Side-chain replacements in a minibinder against nucleoside 2-deoxyribosyltransferase

The target is nucleoside 2-deoxyribosyltransferase from Megasphaera.

Target sequence: MHHYLVYVSHKYGGRDYNVEKARKICCDLAEQLPEVLFIPALSVTCRRYSRRHYADDLSLLLELESRCDVVYMTEDWESSLGCQTEYEFAKRNGIPVAESYPELLAILNSLDREELK

Starting binder sequence: PPRLSQAQLEAMSAEERAALLDKILDGEEEIKDKEGPGARALRKTLENKFLDLLFFNYQQAKKQ

Here is the predicted structure of the unmutated complex.
């Protein structure tokens, strides 16, 4: 498995427990795929949640996402405006999107095959 | 229409786009707990406009 960057999209809703849930998901994924960097997007920006900063912080996170190889959507992402933005951005920019671990593995294995060409 | 066109977004100032984002977030907060086809349709409209504004702002920030 080559070194890939995987952007992990998780709902936030202004709740600290969502930040911790996203970090735990990334830790569990890293145990399975130690060559892959799983990025908990909710932990990347350091400003406290503020409606004033929300759109600007999300825009900065889109720059990070644009540099990732895969986007991983977590459970119940459809209820989140931030997650919907990240999903649509990936689709428009041709970044592969996984909505499950089996899909993630299939995408990563496909990328490994391209690297061997 | 429920989407913002490139021409509409380009005609706005940065302050106008920020004010529109605030209005979209206000609308989302007002309806976040509401159910039914009317609320779902409005929520989708607000989501689409938010996406259009976010993507426009992102693309502007990438230009020199």
């Amino acid at each position: 498995m080559h070194h890939y960057l995987v952007y992990v999209s998780h709902k936030y809703g202004g709740r600290d427990y969502n930040v911790e849930k996203a970090r735990k998901i990334c830790c569990d994924l890293a145990e399975q795929l130690p060559e892959v960097l799983f990025i908990p997007a909710l932990s990347v920006t350091c400003r406290r949640y503020s409606r004033r900063h929300y759109a600007d912080d999300l825009s900065l996170l889109l720059e990070l996402e644009s540099r990732c190889d895969v986007v991983y959507m977590t459970e119940d992402w459809e209820s989140s405006l931030g997650c919907q933005t990240e999903y649509e951005f990936a689709k428009r920019n041709g970044i592969p999107v996984a909505e499950s671990y089996p899909e993630l593995l299939a995408i990563l294995n496909s990328l490994d095959r391209e690297e061997l060409k | 229409p429920p989407r913002l066109s490139q021409a509409q977004l380009e005609a706005m100032s940065a302050e106008e786009r920020a004010a529109l984002l605030d209005k979209i977030l206000d609308g989302e907060e007002e309806i976040k707990d509401k159910e039914g086809p009317g609320a779902r349709a409005l929520r989708k409209t607000l989501e689409n406009k938010f996406l259009d504004l976010l993507f426009f702002n992102y693309q502007q920030a990438k230009k020199q």

Structures and outcomes alike are computed, not measured, with each effect judged by how well a modelled interface scores.

1. The first mutant makes the replacements E47M, Y58F and K62E in the starting binder, its parent. Binder Glu47 lies against target Leu81 and hydrogen-bonds to Gln84. Binder Tyr58 contacts target Leu62, Glu63 and Phe89 and hydrogen-bonds to Glu63 and Ser66, while binder Lys62 forms a salt bridge with the same glutamate. The mutant scores below the parent and is set aside. Its placement on the target is uncertain, but lost hydrogen bonds and charge repulsion at target Glu63 could both contribute.

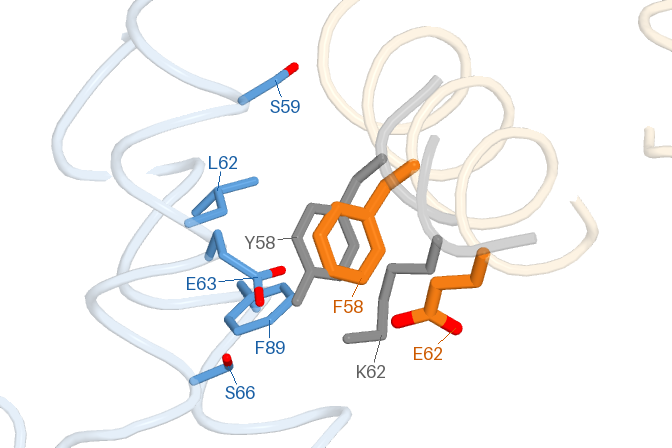
Y58F and K62E, with old side chains in gray, new ones in orange, and target residues including Leu62, Glu63 and Ser66 in blue. Each close-up shows one of several predicted models, with close polar atoms joined by dashes; the description keeps to bonds found in a majority of the models.

2. F55N puts a small amide in place of a binder ring that rests against target Leu62, Glu88, Phe89 and Arg92. Predicted binding is reduced, and Phe55 stays. No reliable complex emerges; asparagine is probably too polar to cover the target's leucine and phenylalanine.

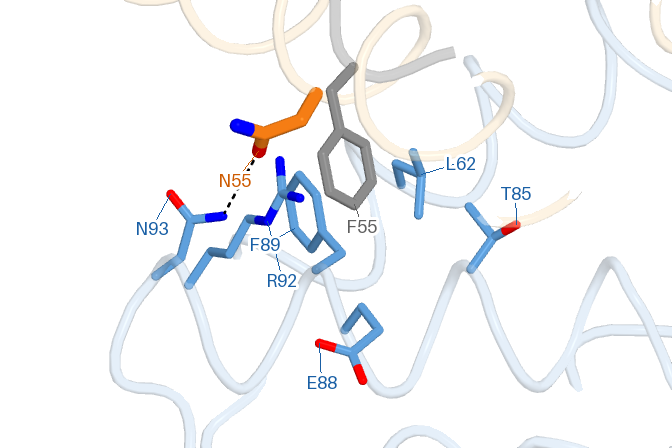
F55N beside target Leu62, Glu88, Phe89 and Arg92.

3. A18E, L51I and Y58E are made together. Binder Ala18 has no consistent target contact, Leu51 touches target Thr85 and Glu88, and binder Tyr58 hydrogen-bonds to target Glu63 and Ser66. The combination scores far below the parent and is dropped. It cannot be placed with confidence. A carboxylate beside target Glu63 is a plausible liability, although this mutant cannot separate the three replacements.

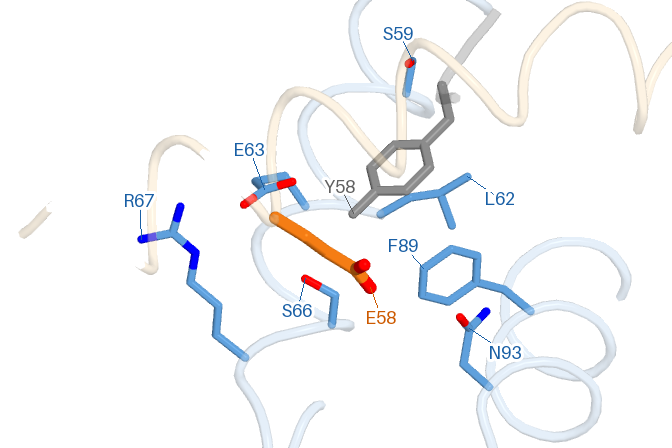
Y58E, laid onto the parent's pose, near target Leu62, Glu63, Ser66 and Phe89.

4. R3F removes a positive charge from a binder loop that passes near the like-charged target Arg92. Predicted binding is essentially unchanged, so the parent is kept. Phe3 makes no lasting contact with the target, and the repulsion it relieves apparently costs little.

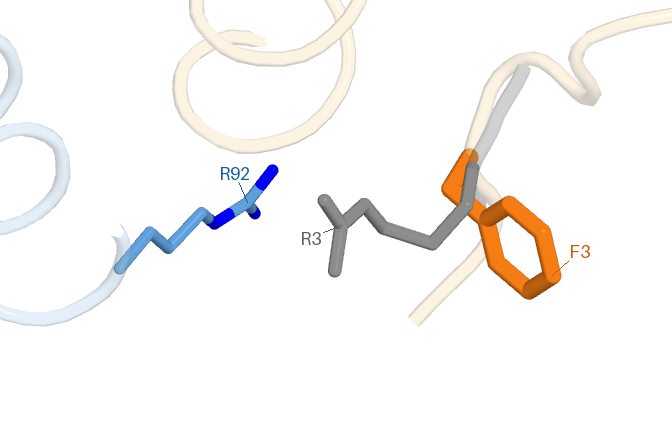
R3F with target Arg92.

5. F50Q alters a residue on the binder's third helix that nestles among target Tyr54, Leu58 and Leu81. This mutant scores far below the parent, and Phe50 is retained. The binding geometry is unresolved, but a polar amide is likely a poor partner for this hydrophobic patch, where it would shed water with little in return.

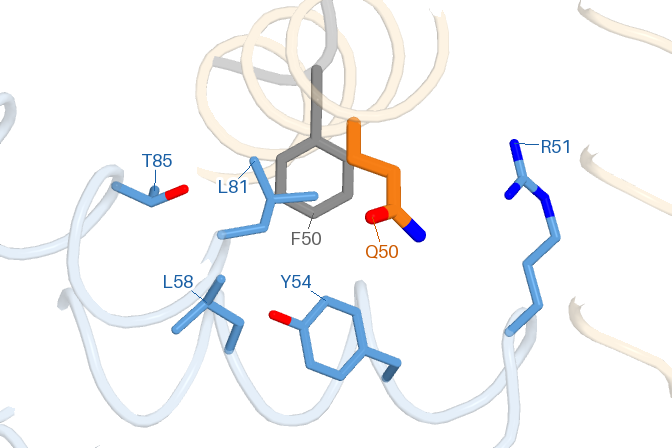
F50Q among target Tyr54, Leu58, Leu81 and Thr85.

6. Y58K exchanges the binder tyrosine that contacts target Leu62, Glu63, Ser66 and Phe89 for a flexible, positive side chain. Predicted binding is reduced, and the parent stands. There is no dependable pose to inspect. Lysine could in principle pair with target Glu63, but complementary charge seems not to make up for the ring and its hydroxyl.

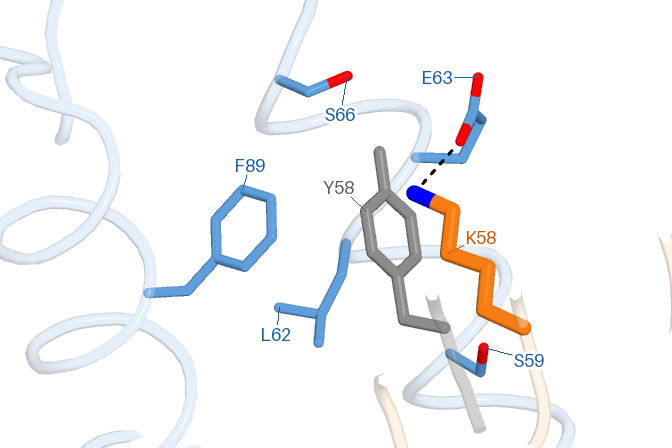
Y58K beside target Leu62, Glu63, Ser66 and Phe89.

7. R3E reverses the charge of the binder loop residue near target Arg92. The mutant scores about level with the parent and is not carried forward. Glu3 forms no steady salt bridge or other target contact. Taken with R3F, this suggests that the position is too loosely engaged for its charge to matter much.

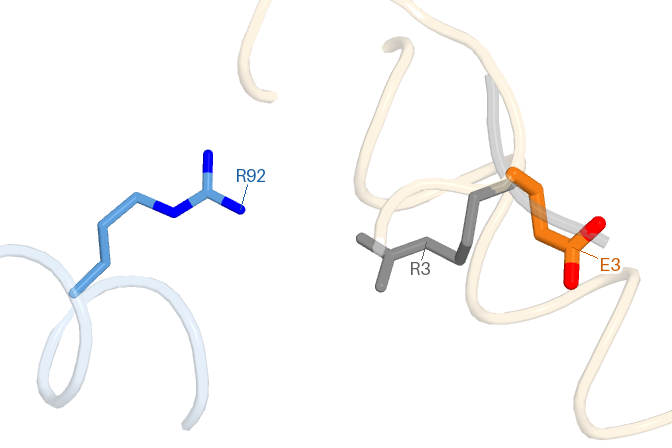
R3E with target Arg92.

8. Y58E is now made alone, removing the binder ring from target Leu62 and Phe89 and the hydrogen bonds to Glu63 and Ser66. It scores below the parent, which is kept. The pose is uncertain, though lost packing and repulsion from target Glu63 are reasonable explanations. The drop is smaller than in mutant 3, hinting that the other replacements added to the cost in that combination.

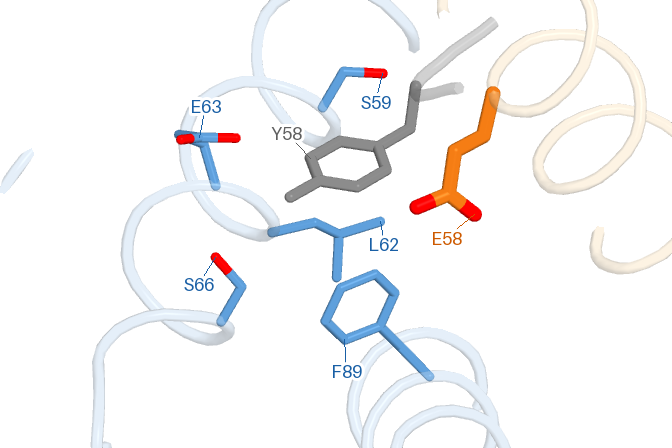
Y58E beside target Ser59, Leu62, Glu63, Ser66 and Phe89.

9. L25E, D26E and L51H span the binder's second and third helices. Leu25 leans on target Arg51 and Tyr54, binder Asp26 forms a salt bridge with that arginine, and binder Leu51 meets target Thr85 and Glu88. Predicted binding is reduced, and none of the three is kept. Without a trustworthy complex the cause stays open, but making two contacting leucines polar may weaken the packing.

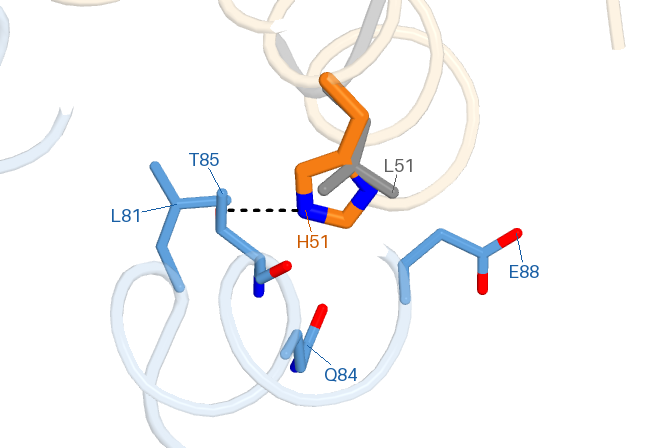
L51H near target Leu81, Gln84, Thr85 and Glu88.

10. L25E by itself puts a charge where the binder's leucine meets target Arg51 and Tyr54. The mutant scores far below the parent, so Leu25 remains. No clear binding mode is predicted. The site seems to prefer nonpolar contact despite the nearby arginine, whose long side chain offers a hydrocarbon surface as well as a charge. Why the same replacement costs less within mutant 9 is unexplained.

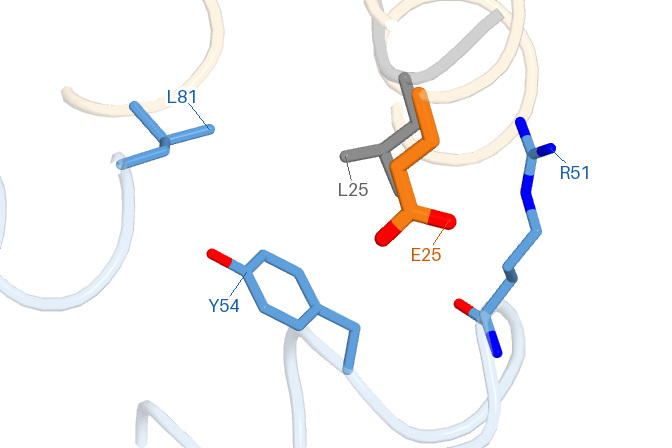
L25E beside target Arg51, Tyr54 and Leu81.

11. F50M substitutes a flexible nonpolar chain for the binder ring that touches target Tyr54, Leu58 and Leu81. Predicted binding is reduced, and Phe50 again stays. The new contacts cannot be assigned reliably. Since methionine costs less than glutamine, hydrophobicity probably meets part of the need, with the broad, rigid ring supplying the rest.

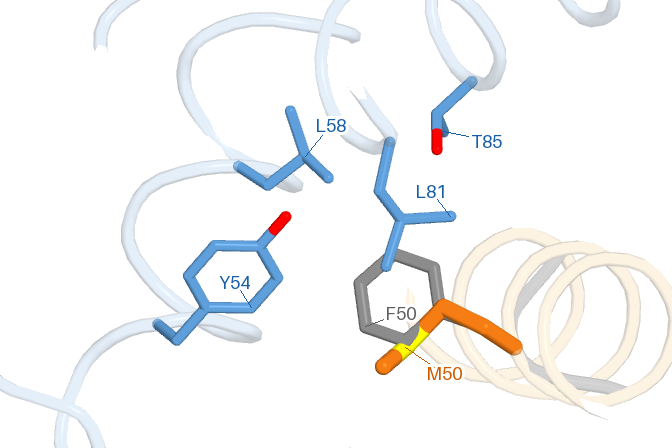
F50M among target Tyr54, Leu58, Leu81 and Thr85.

12. This mutant combines L21I, L51T and Y58Q. Binder Leu21 only grazes target Ala55, binder Leu51 contacts target Thr85 and Glu88, and binder Tyr58 occupies the site around target Leu62 and Glu63. It scores far below the parent and is discarded. Its position on the target is ill defined. Loss of the tyrosine would fit the earlier results, but the other two replacements may share the responsibility.

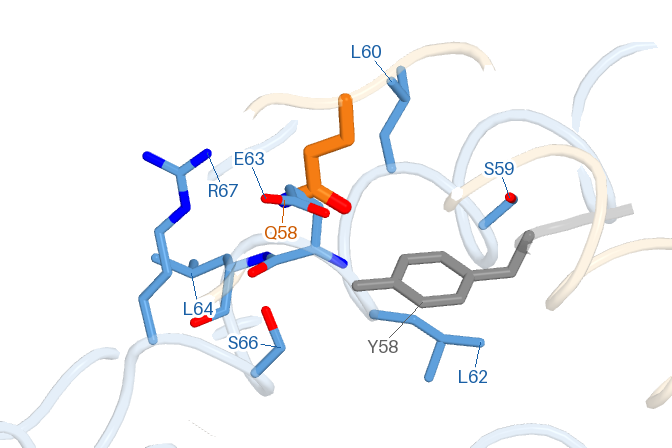
Y58Q, superimposed on the parent's pose, near target Ser59, Leu62, Glu63 and Ser66.

13. L51I alone moves the branch point of the binder side chain that lies against target Thr85 and Glu88. Predicted binding is improved, and this mutant becomes the parent. Ile51 keeps both contacts and also reaches target Gln84. Elsewhere, binder Glu28 settles against target Leu81, while binder Glu47 loses its hydrogen bond to target Gln84. Isoleucine's shape probably fits this stretch of target helix more closely. It was also present in mutant 3, so a poorly scoring combination can conceal a useful replacement.

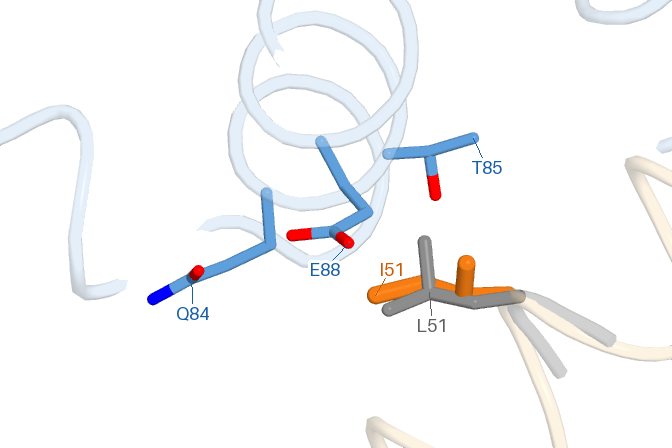
L51I against target Gln84, Thr85 and Glu88.

14. Y58N shortens the binder residue that, in the new parent, contacts target Leu62, Glu63 and Phe89 and hydrogen-bonds to Glu63. The mutant scores below that parent, and Tyr58 is retained. Although the pose is unsettled, asparagine is presumably too short and polar to reproduce the tyrosine's reach and packing.

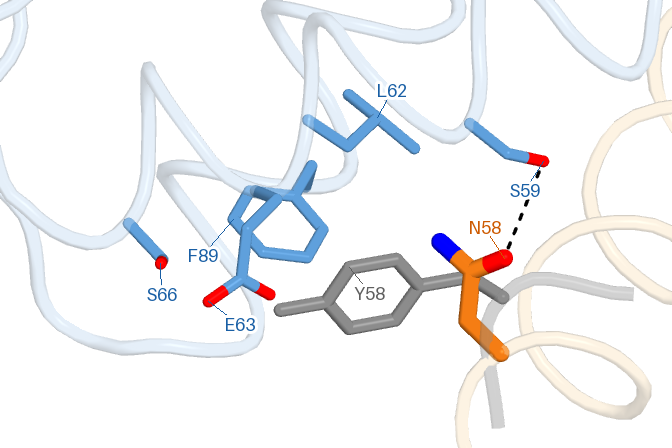
Y58N beside target Leu62, Glu63, Ser66 and Phe89.

15. L54T places a smaller, partly polar residue where the binder's leucine touches target Ala55, Leu58, Ser59 and Thr85. It scores above the parent and is carried forward with L51I. Thr54 keeps only the contacts with target Leu58 and Thr85. The contacts do not explain the gain, though a smaller side chain might let its neighbours seat more easily.

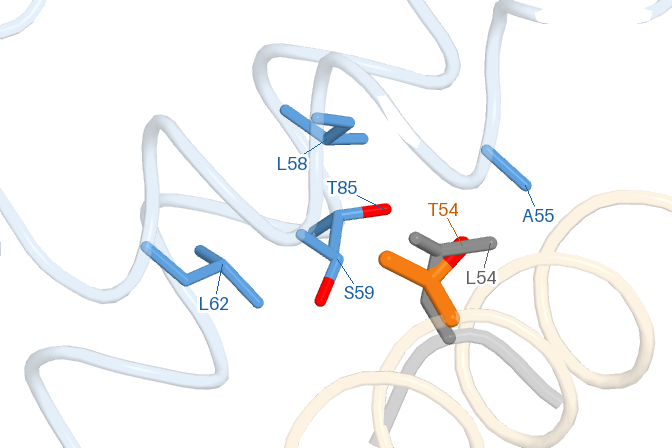
L54T among target Ala55, Leu58, Ser59 and Thr85.

16. R3H, E28L and F55I are introduced together. Binder Arg3 sits near target Arg92, binder Glu28 rests on target Leu81, and binder Phe55 contacts target Leu62, Thr85, Glu88, Phe89 and Arg92. Predicted binding is greatly improved, and all three pass into the new parent. His3 and Leu28 only brush target Arg92 and Leu81, respectively, while binder Ile55 stays against target Glu88, Phe89 and Arg92. Binder Asp52 gains a salt bridge to target Arg92, binder Phe50 reaches target Ala55, and binder Glu47 trades packing against target Gln84 for a hydrogen bond. A compact hydrophobe at position 55 may permit these adjustments, but no single replacement can be credited.

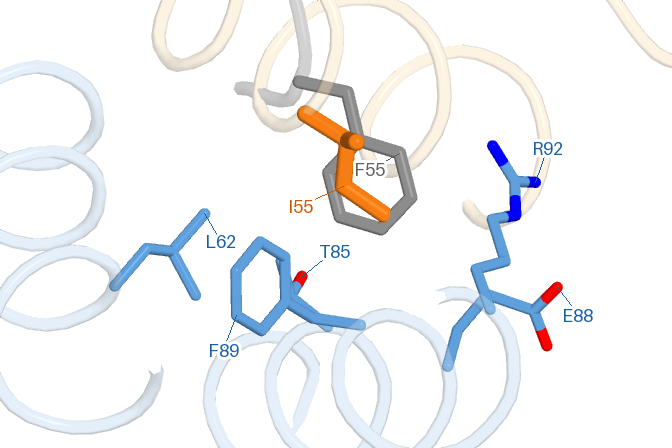
F55I near target Leu62, Thr85, Glu88, Phe89 and Arg92.

17. H3R, E47I and Y58I alter the binder's loop and third helix. His3 lightly touches target Arg92, binder Glu47 contacts target Leu81 and hydrogen-bonds to Gln84, and binder Tyr58 lies on target Leu62 and Phe89 while hydrogen-bonding to Glu63 and Ser66. The mutant scores far below the parent and is rejected. Arg3 again brings like charge near target Arg92. Binder Ile47 touches target Leu81 and Gln84, and binder Ile58 touches target Ser59 and Leu62, but neither keeps the hydrogen bonds. Binder Phe50, Ile51 and Thr54 also lose contact with target Tyr54, Gln84 and Leu58, respectively. Some new packing on target Leu81 and Thr85 apparently cannot offset these losses, and each replacement's share is unknown.

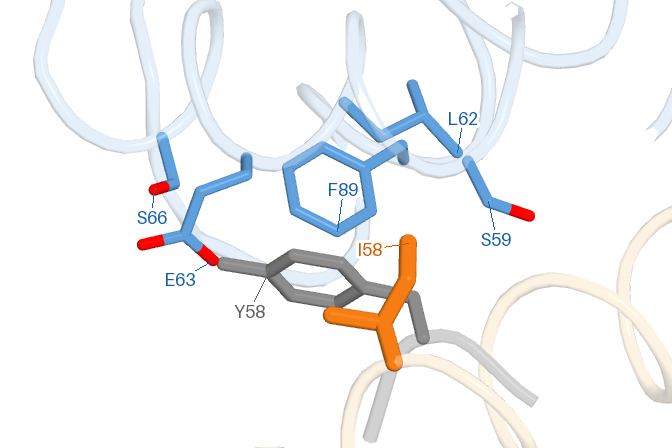
Y58I beside target Ser59, Leu62, Glu63, Ser66 and Phe89.

The best design in the series is mutant 16, which carries R3H, E28L, L51I, L54T and F55I. It scores far above the starting binder, and its interface is predicted with confidence.

Final binder sequence: PPHLSQAQLEAMSAEERAALLDKILDGLEEIKDKEGPGARALRKTLENKFIDLTIFNYQQAKKQ

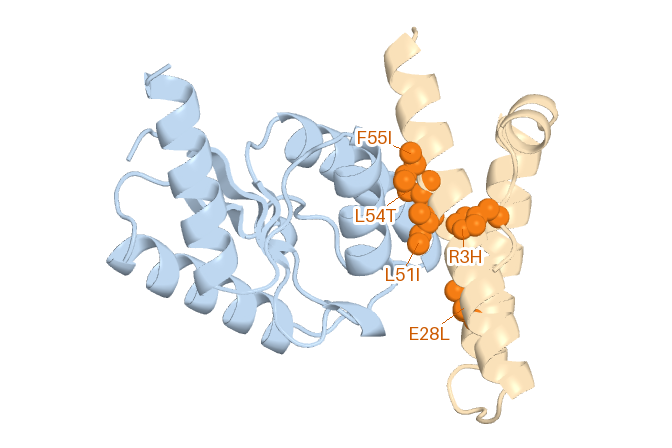
The final complex, with the target in pale blue, the binder in pale orange, and side chains that differ from the start as orange spheres.

Against this target, the predictions favor a nonpolar helical face bordered by polar contacts. Binder position 50 does best with phenylalanine against target Tyr54, Leu58 and Leu81. Binder position 58 favors tyrosine, which combines packing on target Leu62 and Phe89 with hydrogen bonds to Glu63 and Ser66. Between these rings, compact β-branched residues are preferred: isoleucine at 51, threonine at 54 and, on the evidence of a combination only, isoleucine at 55. On the binder's second helix, leucine at 25 suits the surface of target Arg51.

Around this core, the best model pairs binder Asp22 and Asp26 with target Arg51, binder Asp52 with target Arg92, binder Lys62 with target Glu63, and binder Glu47 with target Gln84, although none of these pairings is tested alone. Binder position 3 appears tolerant. The predictions argue against glutamate at binder position 25, polar amides at 50 or 55, and giving up either Phe50 or Tyr58.